Q: A lone aspartate sits among alanines in one target loop. What protein is this, and what faces it?

A: The target is a DUF2190 family protein from Comamonadaceae, possibly one domain of it, and the binder is a nanobody. Every structure and outcome here is a computed prediction, with no assay behind it.

Q: Take these sequences, each numbered sequentially rather than by an antibody scheme.

Target: MTALNKDRTTPQRAADLVADPLAAGVVIFAGSMYVLDGLGNATPATADAAKPVRAVARKRSVQAEGDEQCDGAIGCFRFDNSEGGTAITRVHIGANAFAIDDQTVANAGTCIAGVILDVDEQGVWVRIGTRVPVEAGLAP

Starting binder: QVQLVETGGGLVQPGGSLRLSCTASGFDFSSKLMTWYRQAPGKQRELVAVISSSGGLTNYTDSVRGRFTISRDNTKNMVYLQMNSLKPEDTAVYYCNVISNKSWGQGTQVTVSS

Predicted complex (target, then binder):
């Protein structure tokens, strides 16, 4: 282990782009939310997922067709709103959104998607892939 | 058509306990997250608790965490809310629901008063 005595070419990459190995047998569609399973492999987000949403898939990945990884993006994305009592409204801005499938978010759930930034007639803007811990609690 | 029937409410003193039950039908109960809400007079309905389809994961609003426990029985299509250490501010009509459902049952009244 030696301190530098000349310039170093330090690799860099975009902070909001990730790549994750695919879990066996999965299909992850472009634009969908995905989580990492217990082995750190990408699998579609579901309401029952134990881990928060990892990223939004930038392209379709099909493990059985030979794809080895899911290319993901971290950022602010708009997803479909759930209906009824779990529907996100403006009172929930700043609270956690929860994934209830790979394209729909709710104000209640166990799979954290990210922080709600805005909501309108077209859906819910969510900050996916937060850099800081997101509190797991439900907003009233 | 989704049907939700809440029971188990009543009058209880502060510090007391109640167990609410919800019988659900008209959908594939065992594949869906279930929720409890409450609505106090003059206030908007608020989320209380959620439970995953298998029952293995739960979440709560901060005001009830540690005092309320949500559970479910997928063989009977029932969801429960065990409410302990009840406070006057828990007074409300309590409703269960399934994720994304627009309709509501009649609810069950919980009143916490000395």
């Amino acid at each position: 282990m030696t301190a530098l005595n000349k310039d170093r070419t330090t690799p860099q990459r975009a902070a909001d782009l990730v790549a994750d190995p695919l879990a066996a047998g999965v299909v992850i569609f472009a634009g969908s939310m995905y989580v990492l399973d217990g082995l750190g492999n990408a699998t579609p987000a579901t309401a029952d997922a134990a881990k928060p949403v990892r990223a939004v898939a930038r392209k379709r990945s099909v493990q059985a067709e030979g794809d080895e990884q899911c290319d993901g993006a971290i950022g602010c994305f708009r997803f479909d709103n759930s209906e009824g009592g779990t529907a996100i409204t403006r009172v929930h801005i700043g609270a956690n959104a929860f994934a209830i499938d790979d394209q729909t978010v709710a104000n209640a759930g166990t799979c954290i998607a990210g922080v709600i930034l805005d909501v309108d007639e077209q859906g819910v803007w969510v900050r996916i892939g937060t850099r800081v811990p997101v509190e797991a609690g439900l907003a009233p | 058509q989704v049907q939700l029937v809440e029971t188990g409410g009543g009058l209880v003193q502060p510090g007391g306990s109640l167990r609410l039950s919800c019988t659900a039908s008209g959908f594939d109960f065992s594949s869906k997250l279930m929720t409890w809400y409450r609505q106090a007079p003059g206030k908007q309905r608020e989320l209380v608790a959620v439970i995953s389809s298998s029952g293995g994961l739960t979440n709560y609003t901060d005001s009830v965490r540690g005092r309320f426990t949500i559970s479910r029985d997928n063989t009977k299509n029932m969801v429960y809310l065990q409410m302990n250490s009840l406070k006057p501010e828990d007074t409300a009509v309590y409703y269960c629901n399934v994720i994304s459902n627009k309709s509501w049952g009649q609810g069950t009244q919980v009143t916490v008063s000395s």

Each step mutates the template, the best binder so far. First come V50F and L57Y in CDR2, where Val50 rests on the target's Gly109 and Leu57 on its Ala50 and Thr110. Do they improve or worsen binding?

A: They worsen it greatly, by prediction. No reliable pose emerges; two aromatic rings may crowd this stretch.

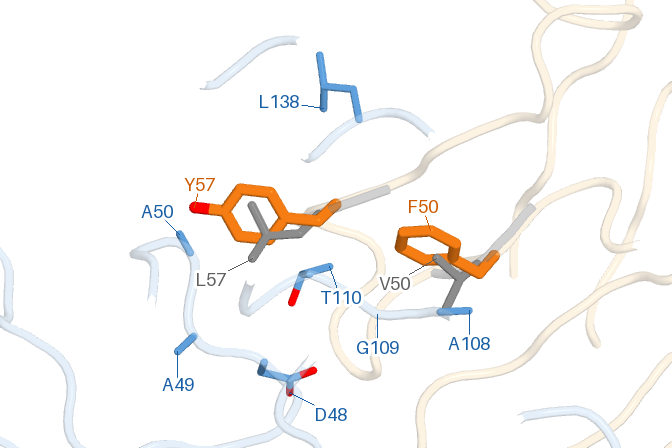
V50F and L57Y near target Ala50, Gly109 and Thr110, with old side chains gray, new ones orange and target residues blue. Throughout, dashed lines are the polar contacts of just the one model drawn; some don't hold up in repeat predictions, and the text doesn't count them.

Q: Next are V50I, N59V and K102L. Binder Val50 meets target Gly109, Asn59 grazes target Phe98, and Lys102 salt-bridges target Glu83. These would impair recognition: true?

A: True, predicted recognition suffers. Ile50 moves to target Ala108, which binder Leu47 loses, and Val59 makes only glancing contact. Leu102 still touches Glu83, but the missing salt bridge may contribute.

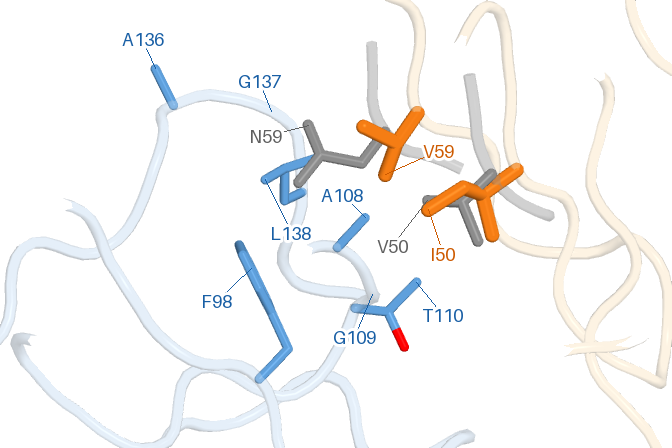
N59V and V50I near target Phe98, Ala108 and Gly109.

Q: Rate L33I, L57E and N59S. Leu33 in CDR1 lies against target Ala47, Leu57 against target Ala50 and Thr110, and Asn59 hardly makes contact.

A: Very harmful, most likely, with no dependable pose. Glu57 might be repelled by the target's nearby Asp48.

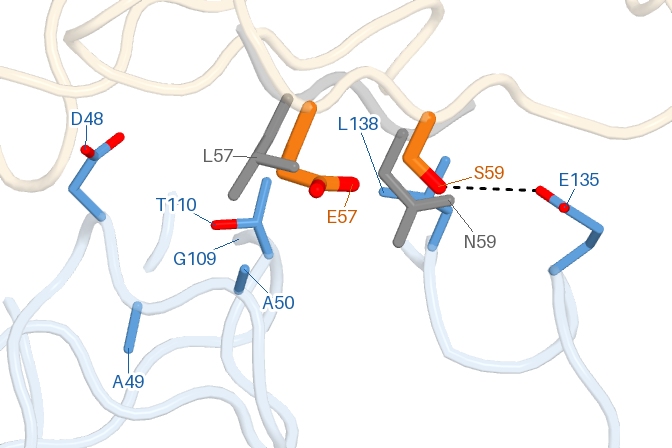
L57E and N59S near target Asp48, Ala50 and Thr110.

Q: Take L57N, I99F and S100P. Leu57 covers target Ala50 and Thr110. In CDR3, Ile99 touches target Thr86 and Ile100, while Ser100 hydrogen-bonds to target Glu83 and Thr86. Will the binder engage more strongly?

A: No, far less strongly in the model, which finds no convincing placement. Proline lacks a backbone NH and phenylalanine needs room, so either could disrupt CDR3.

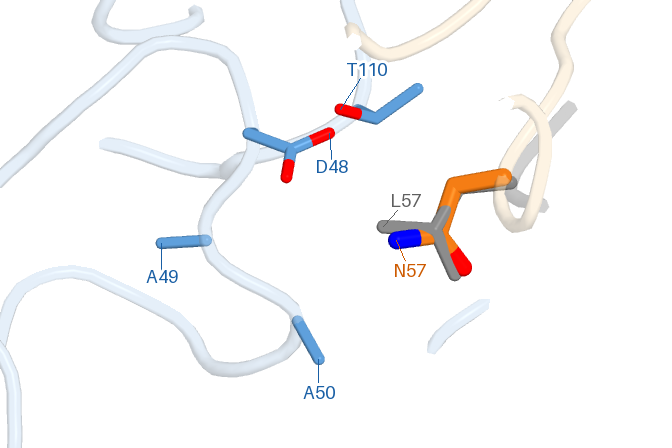
L57N near target Asp48, Ala50 and Thr110.

Q: Are L33N and L57I harmful or helpful? The outgoing leucines contact target Ala47 and target Ala50 and Thr110, respectively.

A: Very harmful, the prediction suggests, and the pose becomes uncertain. Polar asparagine may suit Ala47's methyl group poorly, though its effect isn't isolated.

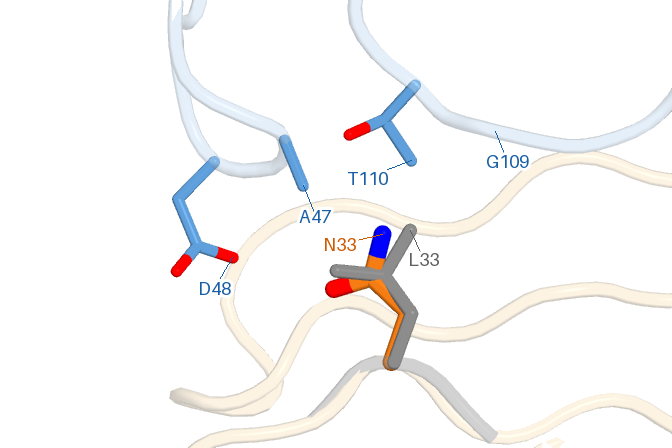
L33N laid onto the template's pose near target Ala47 and Asp48.

Q: Do L33F, N59Y and S100N improve or worsen binding? Leu33 touches target Ala47, Asn59 skims target Phe98, and Ser100 bonds to target Glu83 and Thr86.

A: They improve predicted binding and all enter the template. Phe33 spans the target's Ala47, Ile100, Ala108 and Gly109, and Tyr59 settles against Phe98. Asn100 keeps both hydrogen bonds and also leans on Glu83. In the framework, Tyr37, Gln44 and Leu47 gain contacts with target Asn107, Val91 and Phe98, respectively. Broader coverage of nonpolar surface plausibly helps, but the mutations share the credit.

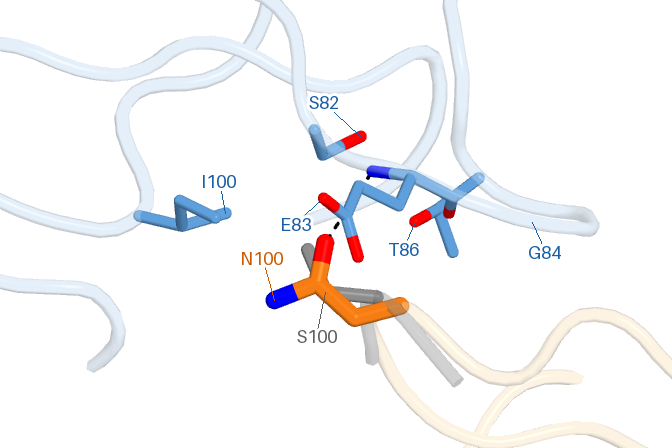
S100N near target Glu83 and Thr86.

Q: Consider L57E, N97R and N101T. Leu57 still covers target Ala50 and Thr110, Asn97 brushes target Gly85, and Asn101 bonds to that glycine backbone to backbone. Would they impair recognition?

A: Yes, severely, in a prediction with no trustworthy pose. Glutamate again approaches target Asp48, and arginine may be too large beside Gly85.

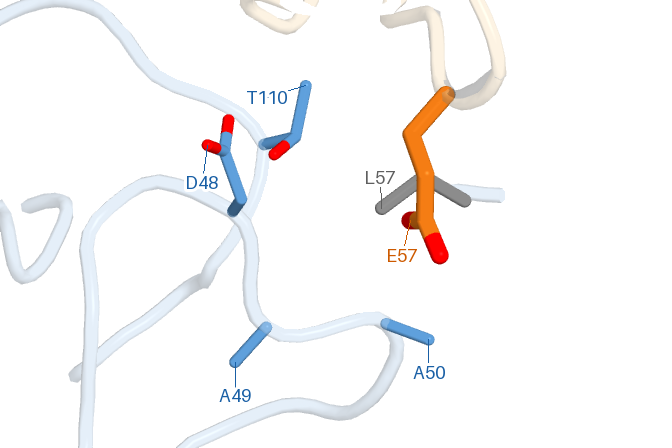
L57E laid onto the template's pose near target Asp48 and Ala50.

Q: Rate T58S and Y59T. Thr58 just reaches target Thr110, and Tyr59 rests on target Phe98.

A: Probably very harmful; the model cannot settle the complex. Losing the ring against Phe98 is a plausible cause, although the starting binder docks without it.

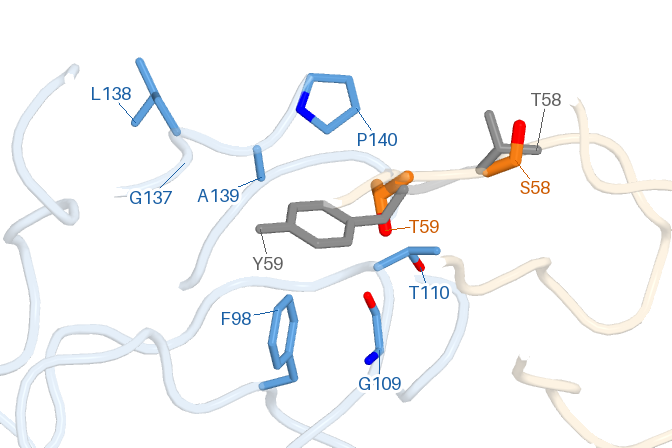
Y59T and T58S laid onto the template's pose near target Phe98 and Thr110.

Q: Will S54N and I99V let the binder engage more strongly? Ser54 has no lasting contact, and Ile99 touches target Thr86 and Ile100.

A: Yes, predicted engagement is much stronger, and both are kept. Asn54 also has no lasting contact, and Val99 has the same partners as before, so the contacts don't explain the gain.

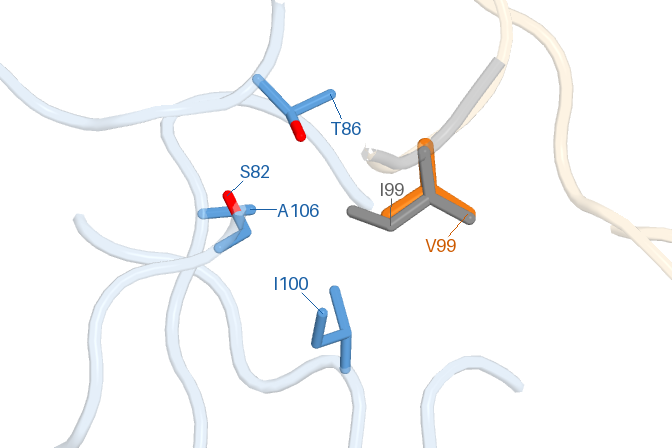
I99V near target Thr86 and Ile100.

Q: Are S53A and Y59F harmful or helpful? Ser53 hydrogen-bonds to target Asp48. Tyr59, against target Phe98, now also bonds to target Asn96.

A: Very harmful, according to the model. The pose shifts: Ala53 scarcely reaches Asp48, Phe59 moves to target Gly109, and the binder's Gly56 and Thr58 lose backbone bonds to the target's tail. Each mutation removes a hydroxyl that may have helped position CDR2.

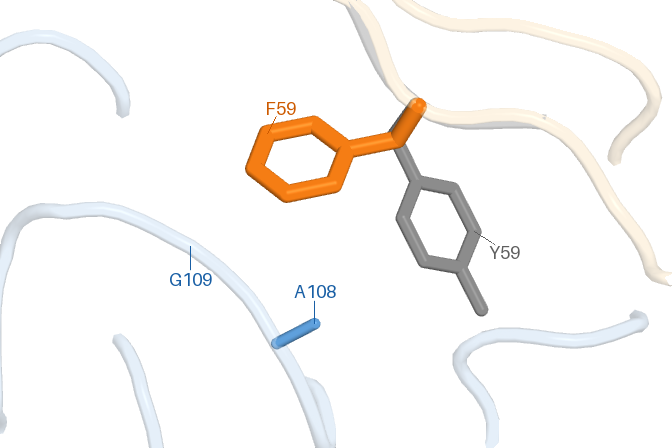
Y59F near target Ala108 and Gly109, with the old binder laid onto the new pose.

Q: Do F33Y and S53K improve or worsen binding? Phe33 covers the patch around target Ala47 and Ile100, and Ser53 bonds to target Asp48.

A: They sharply worsen predicted binding, leaving no credible pose. Despite its complementary charge, lysine may be too long here, and tyrosine may push a hydroxyl into nonpolar surroundings.

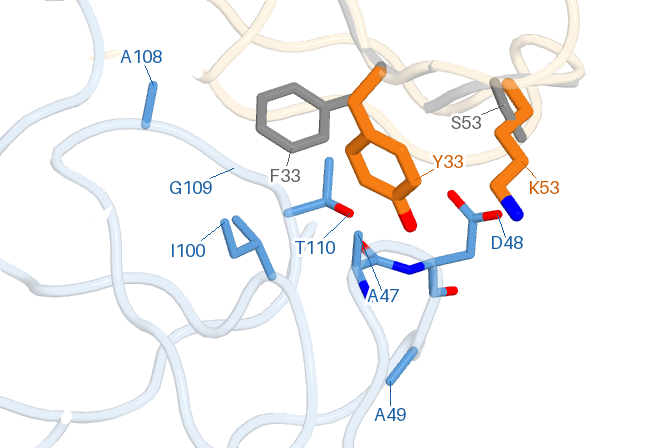
F33Y and S53K laid onto the template's pose near target Ala47, Asp48 and Ile100.

Q: Now take L57N and K102Y. Leu57 touches target Ala50, Thr110 and Leu138, and Lys102 lies along target Glu83 and Gly84. These would impair recognition: true?

A: Not true; predicted recognition improves, and both join the template. Asn57 keeps Ala50 and Thr110 and adds a hydrogen bond to the backbone of target Asp48, while Tyr102 keeps the lysine's partners. Binder Thr35 and Ser52 gain contacts with target Ala108 and Asp48, though the bonds to the tail disappear. A firmer hold on the Asp48 loop may compensate. The earlier loss with L57N may therefore reflect its companion mutations.

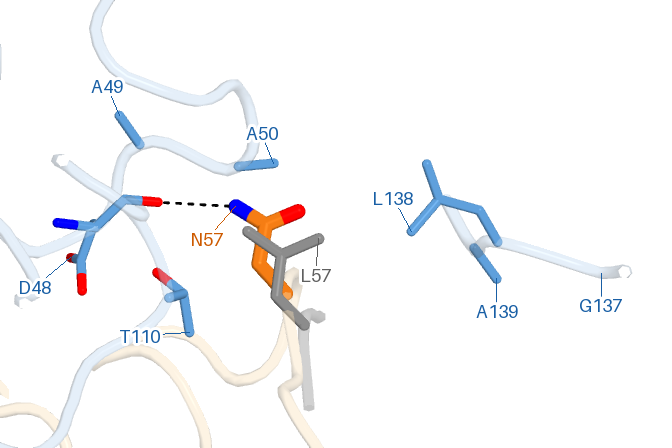
L57N near target Asp48, Ala50, Thr110 and Leu138.

Q: Rate S53G, V99I and Y102F. Ser53 bonds to target Asp48 through backbone and side chain, Val99 meets target Thr86 and Ile100, and Tyr102 covers target Glu83 and Gly84.

A: Most likely very harmful, with no clear pose predicted. Glycine gives up the hydroxyl facing Asp48, though the other two mutations could contribute.

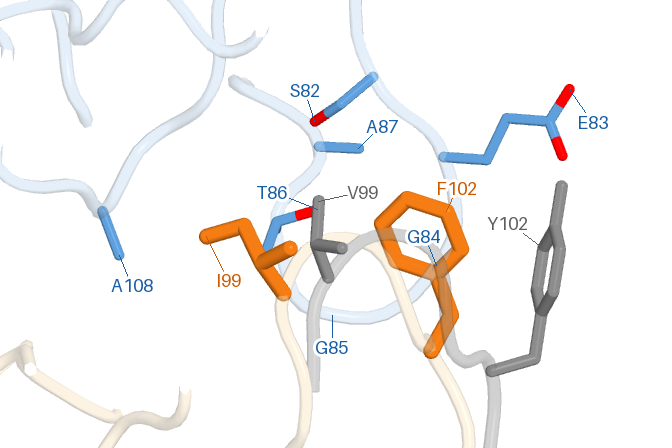
V99I and Y102F laid onto the template's pose near target Glu83, Gly84 and Thr86.

Q: Will F33I and N54H strengthen engagement? Phe33 spans target Ala47, Ile100, Ala108 and Gly109, while Asn54 has no regular partner.

A: No, it is predicted to stay about the same, so the template stands. Ile33 touches only Ala47, and His54 has no regular partner either. The ring's extra contacts may be dispensable in this template.

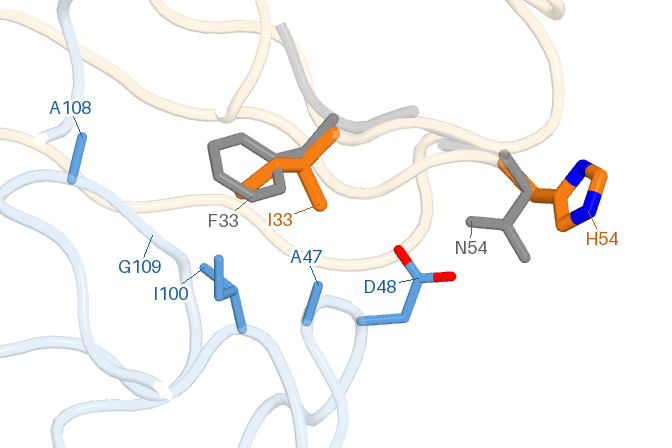
F33I and N54H with target Ala47, Ile100 and Ala108.

Q: Are S53I and V98I harmful or helpful? Ser53 bonds to target Asp48, and Val98 grazes target Thr86.

A: Very harmful, apparently, as the model loses any reliable pose. Isoleucine's side chain cannot hydrogen-bond to a carboxylate, which may be the trouble.

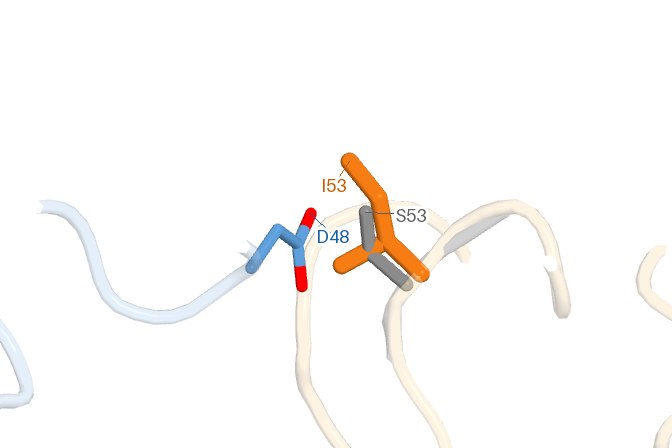
S53I laid onto the template's pose near target Asp48.

Q: Do T35A and N57D improve or worsen binding? Thr35 touches target Ala108, and Asn57 bonds to target Asp48's backbone beside Ala50 and Thr110.

A: They worsen it greatly, in a prediction with no settled pose. Aspartate replaces a hydrogen-bond donor with negative charge near Asp48, and alanine may leave a gap at Ala108.

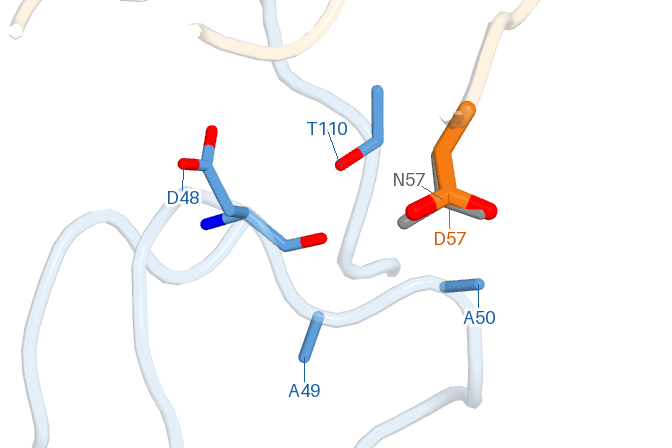
N57D laid onto the template's pose near target Asp48, Ala50 and Thr110.

Q: Which design is best overall?

A: The one carrying L33F, S54N, L57N, N59Y, I99V, S100N and K102Y. Its predicted binding is far better than the start's, with a confidently modelled interface.

Its sequence: QVQLVETGGGLVQPGGSLRLSCTASGFDFSSKFMTWYRQAPGKQRELVAVISSNGGNTYYTDSVRGRFTISRDNTKNMVYLQMNSLKPEDTAVYYCNVVNNYSWGQGTQVTVSS

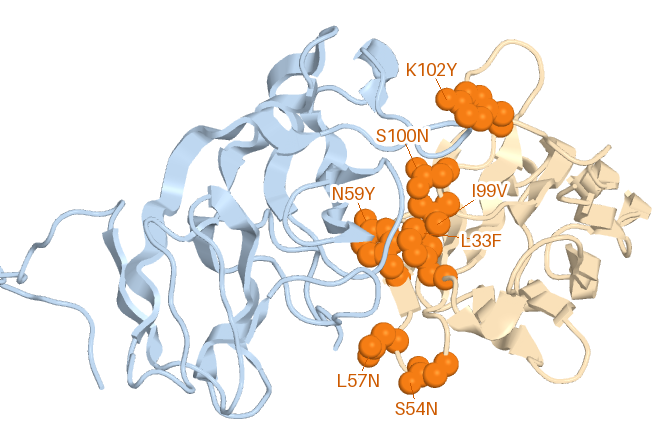
The whole final complex, target pale blue and binder pale orange, with side chains that differ from the start as orange spheres.

Q: What does this target want from a binder?

A: The predictions favor small, neutral hydrogen-bond donors at the target's Asp48 loop, namely binder Ser53 and Asn57. They favor a nonpolar residue at binder position 33 over target Ala47, Val50 against target Ala108 to Thr110, and Tyr59 on target Phe98. In CDR3 they favor compact Val99, with Asn100, Asn101 and Tyr102 along the target's Glu83 to Thr86 loop.

They disfavor replacing Ser53 or Tyr59, acids at 57, extra bulk at 50 or 99, and proline at 100. Since every step combines mutations, each single-position preference remains an inference.